A phenylalanine on one helix of this Bacillus reverse transcriptase offers its ring to a binder, with a leucine one turn away and loops carrying both greasy and acidic side chains nearby. The target sequence may cover only one domain of the enzyme, and the binder was a 71-residue miniprotein.

Target: MREKLIDKLEENKRHFLMKQVRASLRSCEESGFVYQLAEAEQSRQIFETILSNSFPSAVREVDISDKETAISLILENIADTGVERMNDIVYLFHPYSNEVGAIKCALKDCASHLHCLMDFIDFEGRLLSNSCILVEPSFSFSVCLFHTEYGCELVCKPPKRGTRCIPFL

Starting binder: GPEPKTSLQIQHLQHRARVAVQAAMRRGRAPPDDPRFRKTMRWAKRLLREAGDSTDELERVAREEAAKPPQ

Modelled complex:
Amino acid sequence: MREKLIDKLEENKRHFLMKQVRASLRSCEESGFVYQLAEAEQSRQIFETILSNSFPSAVREVDISDKETAISLILENIADTGVERMNDIVYLFHPYSNEVGAIKCALKDCASHLHCLMDFIDFEGRLLSNSCILVEPSFSFSVCLFHTEYGCELVCKPPKRGTRCIPFL
Amino acid sequence: GPEPKTSLQIQHLQHRARVAVQAAMRRGRAPPDDPRFRKTMRWAKRLLREAGDSTDELERVAREEAAKPPQ
Repeated sequence: MREKLIDKLEENKRHFLMKQVRASLRSCEESGFVYQLAEAEQSRQIFETILSNSFPSAVREVDISDKETAISLILENIADTGVERMNDIVYLFHPYSNEVGAIKCALKDCASHLHCLMDFIDFEGRLLSNSCILVEPSFSFSVCLFHTEYGCELVCKPPKRGTRCIPFL
Repeated sequence: GPEPKTSLQIQHLQHRARVAVQAAMRRGRAPPDDPRFRKTMRWAKRLLREAGDSTDELERVAREEAAKPPQ
């Protein structure tokens, strides 16, 4: 009985957050962005997996002073995946991904609307901007940008050609 | 006031704090009184406090990493 009430309250919370997320994405959608919200449990599993250090990864320290520089670095790394991957379905994480699911879209649509999406997908909070976690769900590639004590790190899993492999995390 | 952090943000902060300390121990193999290690611990403790967590487990993990043999 108590468990049924807790489940209903959590479902109501999810519905409210779903509306909030769709409203936050409305301007991108009006500009032609096509997306779905992935299932929340799968999104949580993928996020936990990409944070693990079980993958070889490349880590590059970067100096990010503004949103445009962060976007350029992410787009450069998306372009480096190759033309054949632009139709791949990817997960783009945002602060509410654990409750309502990550943004699920084609890589090309992510790239073409990143400028619009960037503020919403920034998950690191108020003094940090320009963070991003973008993952192909089979882990054939990922692009992560986040802050450390030194500044910003750009992390790709698996590593790109010629990049030193450093355990992520 | 600042907005409450989301579940994903909390998960990320907790993970970054643990990994930062582990990486600092491996990279430097520095004793705990090294100024760089102390800076990393202060930063990692700040992240946990922002997530609403105790710092006790972080200090335990740091002690366990410090006890490991050099590689």

All structures here were computed, and every statement about binding comes from a prediction of the interface, with nothing measured.

That phenylalanine is the target's F47. In the starting model, the binder's first helix lay against it through L8 and Q11, and reached the target's F146 through H12 and R16. The second helix met the target loop carrying T148 and E149. This design was the first running best.

## Variant 1: positions 8 and 26

L8->K with R26->F, both in the first helix, was predicted to weaken binding greatly. The binder's L8 had rested against the target's F47 and F123, while R26 only grazed the target's L169. No reliable pose emerged, so the new contacts are unknown. A charged lysine beside two aromatic rings is a plausible cause, though the second mutation may have contributed.

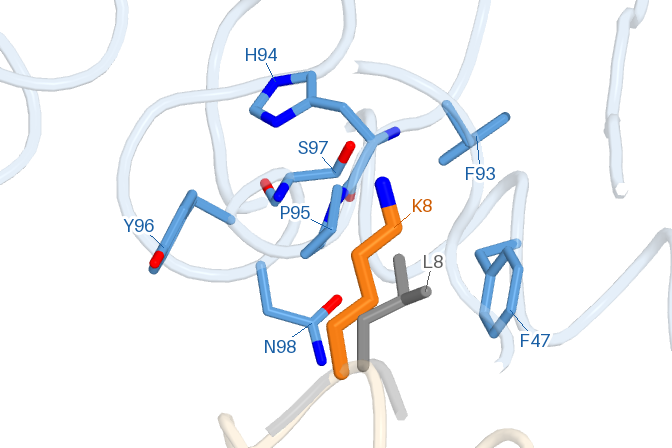
L8->K overlaid on the earlier pose near target F47, P95 and N98, with the old side chain gray, the new one orange and target residues blue. Dashes in these pictures mark polar contacts in a single prediction; the text goes by what most predictions agree on, which may be fewer bonds.

## Variant 2: positions 8 and 16

With L8->I and R16->N, predicted affinity fell sharply. The binder's R16 had lain against target F146 and hydrogen-bonded to the backbone of target H147, a reach asparagine probably lacks. Isoleucine stays greasy but branches closer to the backbone than leucine. The model could not place this variant with confidence, and either change could be responsible.

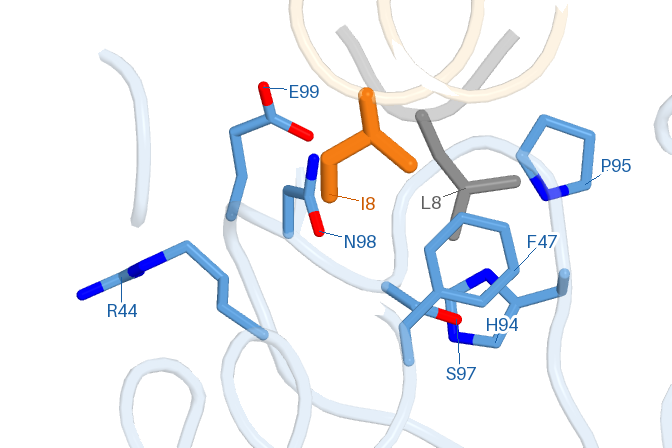
L8->I overlaid on the earlier pose near target F47, P95 and N98.

## Variant 3: positions 8 and 22

Computed binding went down for L8->M plus Q22->L. The binder's Q22, in the first helix, had hardly met target L169, which makes position 8 the likelier cause. Flexible methionine may fill the space by the target's F47 and F123 less well than leucine, but there was no dependable pose to check.

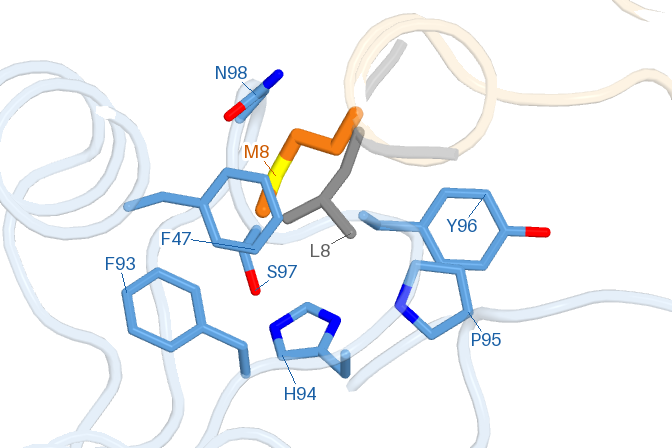
L8->M overlaid on the earlier pose near target F47, F93 and P95.

## Variant 4: positions 16, 26 and 39

R16->N, R26->A and K39->E together brought a large fall in predicted affinity. Of these binder residues, only R16 had made substantial contacts, although K39 in the second helix brushed target E149, which a glutamate might repel. The pose was again uncertain. Both variants with N16 had fared badly, casting suspicion on it without isolating it.

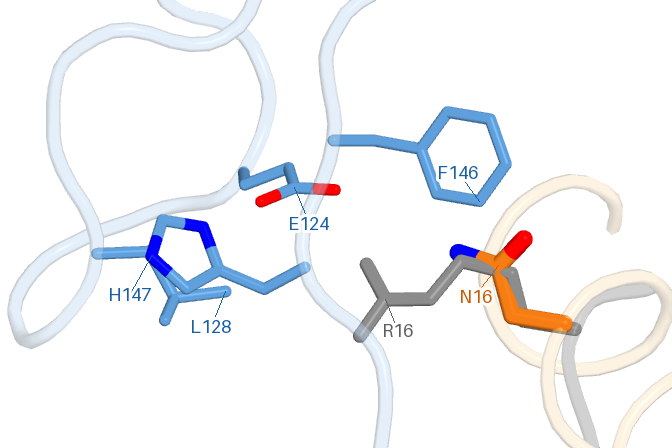
R16->N overlaid on the earlier pose near target F146 and H147.

## Variant 5: positions 12, 16 and 19

The combination of H12->K, R16->D and V19->S was predicted to weaken binding severely. Along the first helix, H12 had touched the target's F123 and F146 and hydrogen-bonded to its E124, and V19 had leaned on its L169. No trustworthy pose was found. Losing a ring, a long arginine and a greasy side chain probably stripped this face of much of its packing.

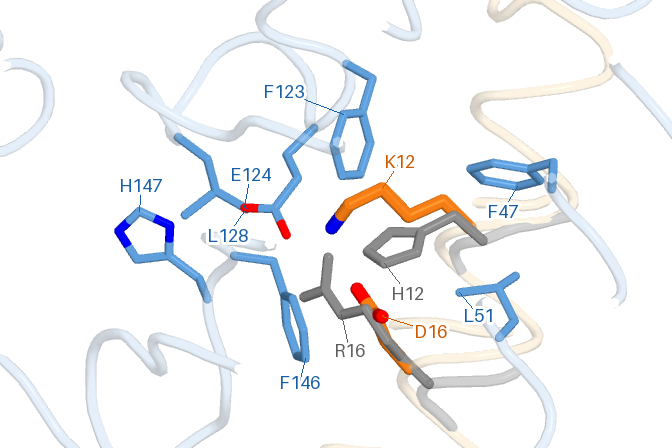
H12->K and R16->D overlaid on the earlier pose near target F123, E124, F146 and H147.

## Variant 6: positions 2 and 7

For P2->I with S7->N, computed binding dropped steeply. The binder's P2, in the opening loop, had no lasting contact, whereas S7 at the start of the first helix hydrogen-bonded to target N98. Serine's small hydroxyl may suit that spot better than a longer amide, but without a reliable pose this remains an inference.

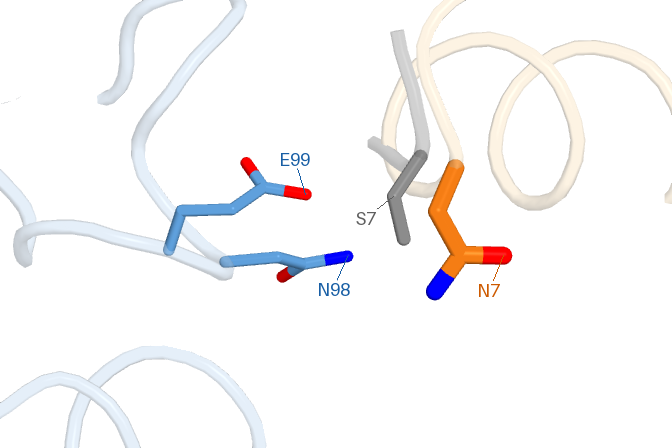
S7->N overlaid on the earlier pose beside target N98 and E99.

## Variant 7: positions 3, 9 and 12

E3->R, Q9->V and H12->F raised predicted affinity by a large margin. The binder shifted on the target. V9 gave up glutamine's hydrogen bond to the backbone of target F123 and settled against the target's L127 and L128. F12 lost histidine's bond to target E124, kept target F146, and reached target L51 and L127. Position 3, in the opening loop, made no lasting contact before or after.

Elsewhere, the binder's L8 traded target F123 for P95, and V19 left target L169. Its R16 now lay against target T148 and formed a salt bridge with E149. Covering the target's leucines with nonpolar side chains probably helped, though no single mutation can take the credit. This became the running best, carrying all three forward.

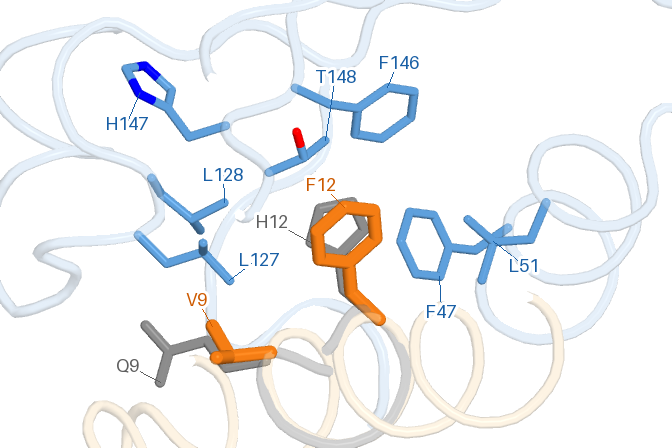
H12->F and Q9->V with target L51, L127, L128 and F146.

## Variant 8: positions 7 and 8

Predicted affinity fell far below the running best with S7->N and L8->Y. The binder's S7 had been hydrogen-bonding to target E99, which N7 merely skimmed. Y8 kept the target's F47 and P95 but exchanged its F93 for H94 and I133. The lost bond, the bulkier ring or both may explain the drop.

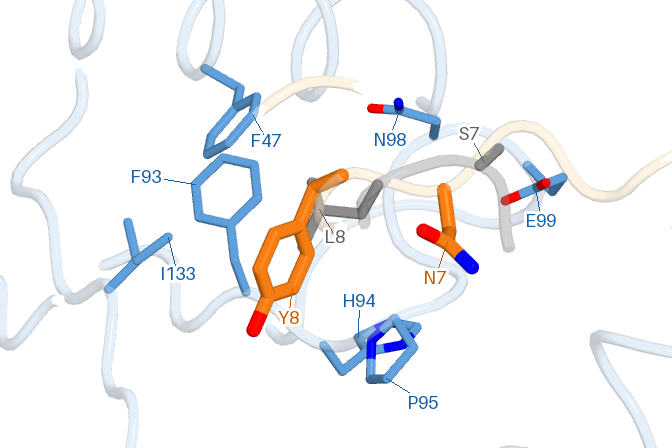
L8->Y and S7->N with target F47, H94, P95, E99 and I133.

## Variant 9: positions 36 and 43

Two second-helix mutations, R36->M and W43->L, were predicted to weaken binding greatly. The binder's R36 had only brushed target Y150, but W43 had spread across the target's L127, T148 and E149. Leucine probably cannot cover as much surface as tryptophan, although the model gave no firm pose to confirm it.

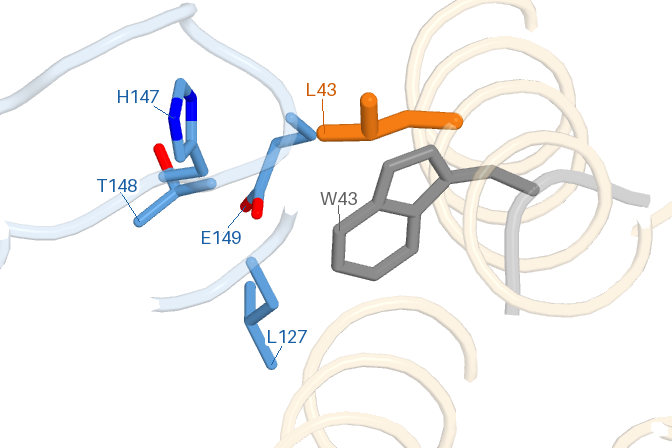
W43->L near target L127, T148 and E149.

## Variant 10: positions 8, 11 and 13

Computed binding declined with L8->I, Q11->V and L13->G, all in the first helix. I8 kept leucine's partners and added the target's N98 and F123. V11 still touched target F47 but could not make glutamine's hydrogen bond to N98. G13 lost a faint contact with target L127, as the binder's V9 also came away from that residue. The missing bond and glycine's tendency to loosen helices are both plausible costs.

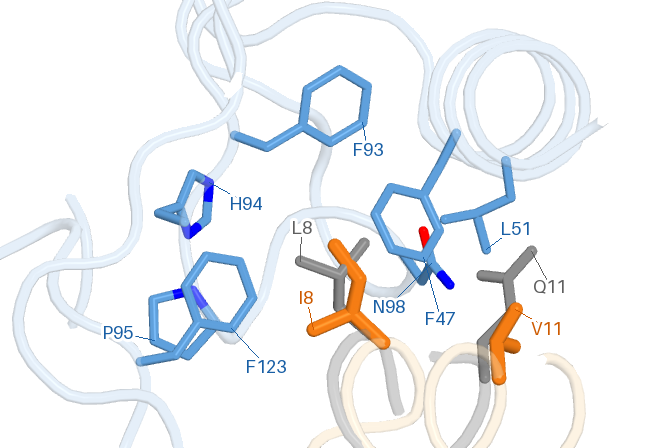
L8->I and Q11->V with target F47, P95, N98 and F123.

## Variant 11: positions 7, 8 and 13

S7->P, L8->M and L13->I lowered predicted affinity. Proline touched target E99 but had no hydroxyl to bond with it. In a shifted pose, M8 kept the target's F47 and F93 and swapped its P95 for N98 and F123, while I13 made no lasting contact. The binder's R3 also came close to the like charge of target R126. Any of these could have contributed.

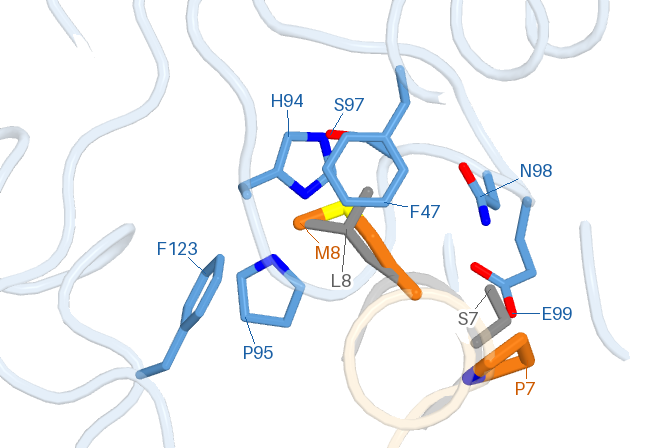
L8->M and S7->P with target F47, N98, E99 and F123.

## Variant 12: positions 12 and 16

A large drop in computed binding followed F12->I and R16->G. The pair removed the ring lying against the target's L51, L127 and F146, along with the salt bridge to its E149. No convincing pose remained, as might be expected when adjacent turns of a helix both lose their main contacts.

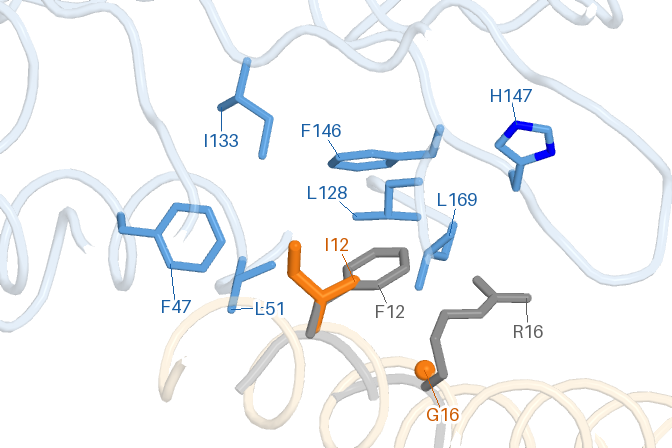
F12->I and R16->G near target L51, F146 and H147.

## Variant 13: positions 8, 12 and 50

With L8->G, F12->D and E50->T, predicted affinity plunged. Glycine left no side chain for target F47, and aspartate put a charge where a ring had met nonpolar surface. In the second helix, threonine could not keep the binder's E50 salt bridge to target R126. The pose was too uncertain to separate these likely costs.

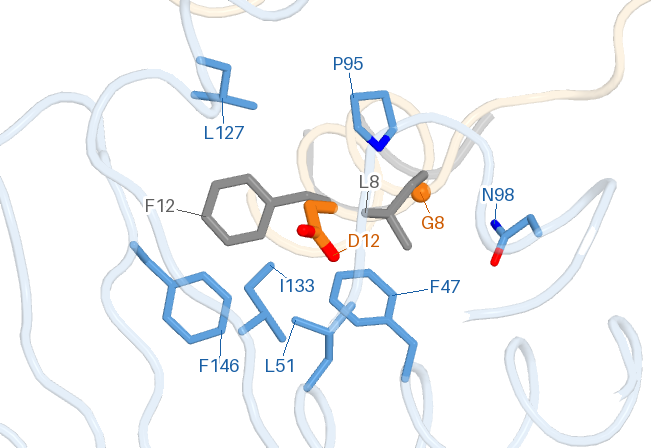
F12->D and L8->G overlaid on the earlier pose near target F47, L51, L127 and F146.

## Variant 14: positions 2 and 8

P2->F with L8->Q was predicted to weaken binding. Binder position 2 had no lasting contact with either side chain, so suspicion falls on position 8. Q8 still touched the target's F47 and P95 but lost its F93, and a polar amide is probably a poorer partner than leucine for those rings.

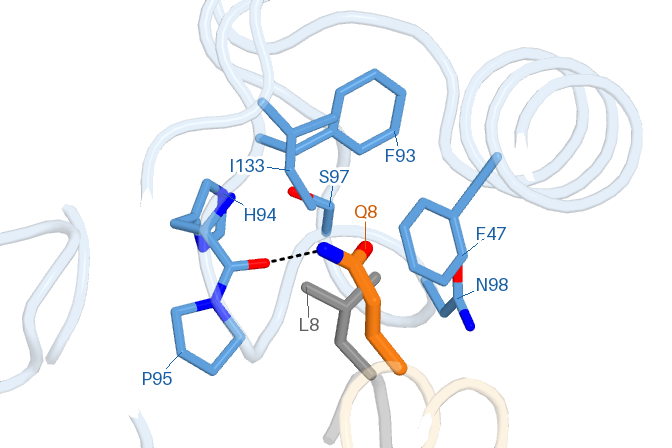
L8->Q with target F47, F93 and P95.

## Variant 15: positions 5 and 12

Computed binding went up with K5->Y and F12->Y. In the opening loop, K5 had made no lasting contact, but Y5 lay against the target's E124 and R126. Y12 kept phenylalanine's partners and added a hydrogen bond to the backbone of target H147. The binder's R3 now bonded to the backbone of target E124 and, through its own backbone, to target R126, despite their like charges. L8 lost target F93.

Either tyrosine, or both, could account for the gain. This became the running best, with both carried forward.

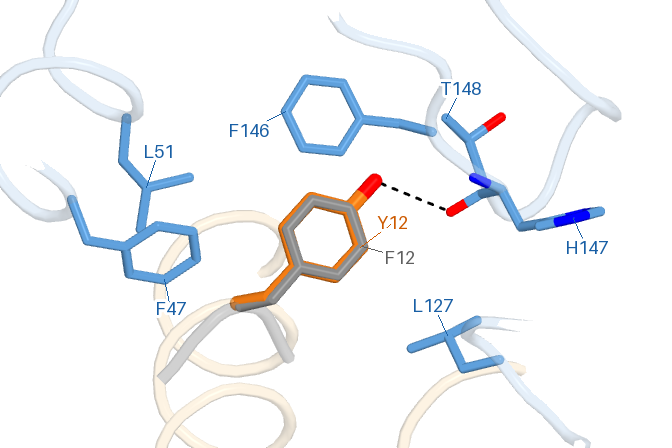
F12->Y with target L51, L127, F146 and H147.

## Variant 16: positions 7 and 8

S7->K and L8->V cut predicted affinity sharply. The binder's S7 had hydrogen-bonded to the target's N98 and E99, whereas K7 only rested against E99, despite the opposite charges. V8 kept leucine's partners, target F47, P95 and N98. The binder's V9 and Y12 both lost target L127, and R3 lost its bond to target E124, suggesting that the disturbance spread beyond the mutated positions.

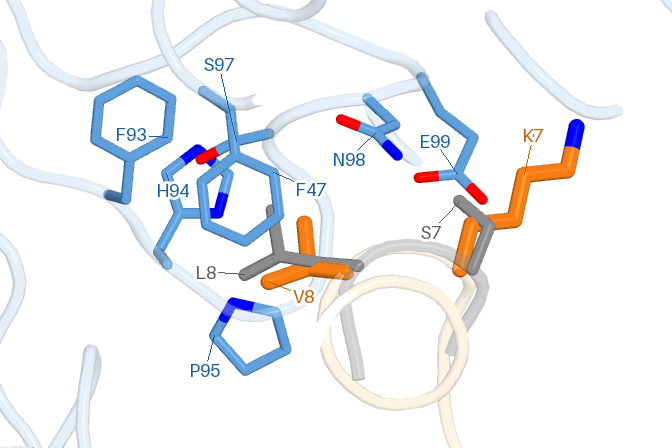
L8->V and S7->K with target F47, P95, N98 and E99.

## Variant 17: positions 13 and 16

L13->Y with R16->F sent computed binding down a long way. L13 had touched target L127, but Y13 found no lasting partner. F16 kept target T148 and reached target F55 and F168, at the price of the salt bridge to E149. The binder's R3 and Y5 also loosened their hold on target E124. The new aromatic packing apparently did not repay these losses.

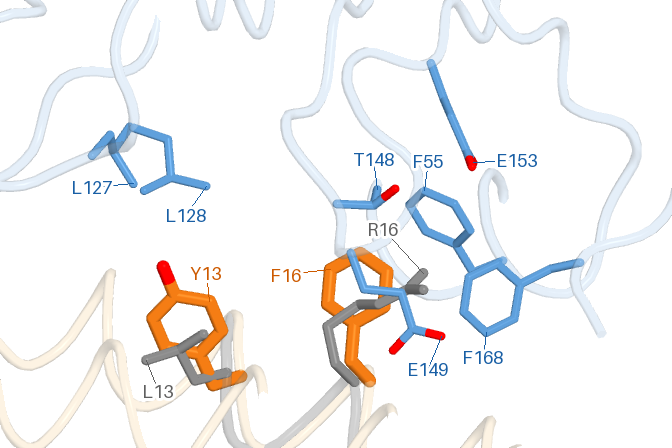
R16->F and L13->Y with target F55, L127, T148, E149 and F168.

## What this target wants

Variant 15 was the best overall, with a confidently modelled interface and predicted affinity far above the start. It carried E3->R, K5->Y, Q9->V and H12->Y.

Final binder: GPRPYTSLVIQYLQHRARVAVQAAMRRGRAPPDDPRFRKTMRWAKRLLREAGDSTDELERVAREEAAKPPQ

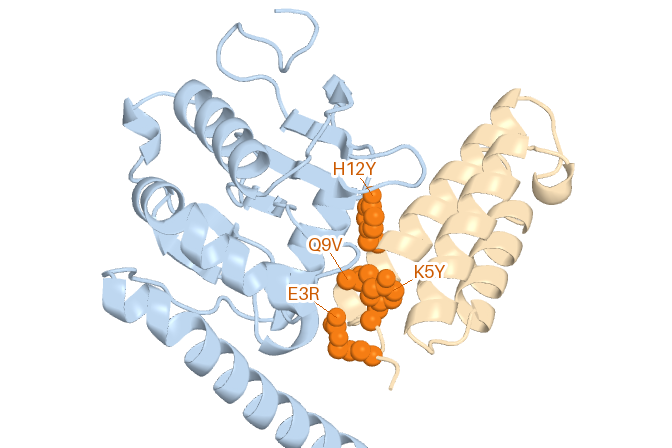
The final complex, with the target pale blue, the binder pale orange and side chains that differ from the start as orange spheres.

The predictions favored a nonpolar face on the binder's first helix: leucine at 8 against target F47 and P95, valine at 9 against target L127 and L128, and an aromatic ring at 12 among target L51, L127 and F146. The best design had tyrosine there, which also bonded to the target's backbone. Binder L13 and W43 added to the cover over target L127, and Y5 extended the interface to target E124 and R126.

Around that core, the favored designs kept precise polar partners: serine at 7 for target N98 and E99, glutamine at 11 for target E48 and N98, and arginine at 16 for target E149. The binder's T6, H15 and T40 also made hydrogen bonds but were never varied.

The predictions argued against replacing the binder's S7, L8, R16 or W43, placing a charged or non-aromatic residue at 12, or putting glycine in the contacting helix. Even similar greasy residues at position 8 appeared only in variants predicted to bind less well. Because every variant combined mutations, these preferences are inferred from patterns across the designs.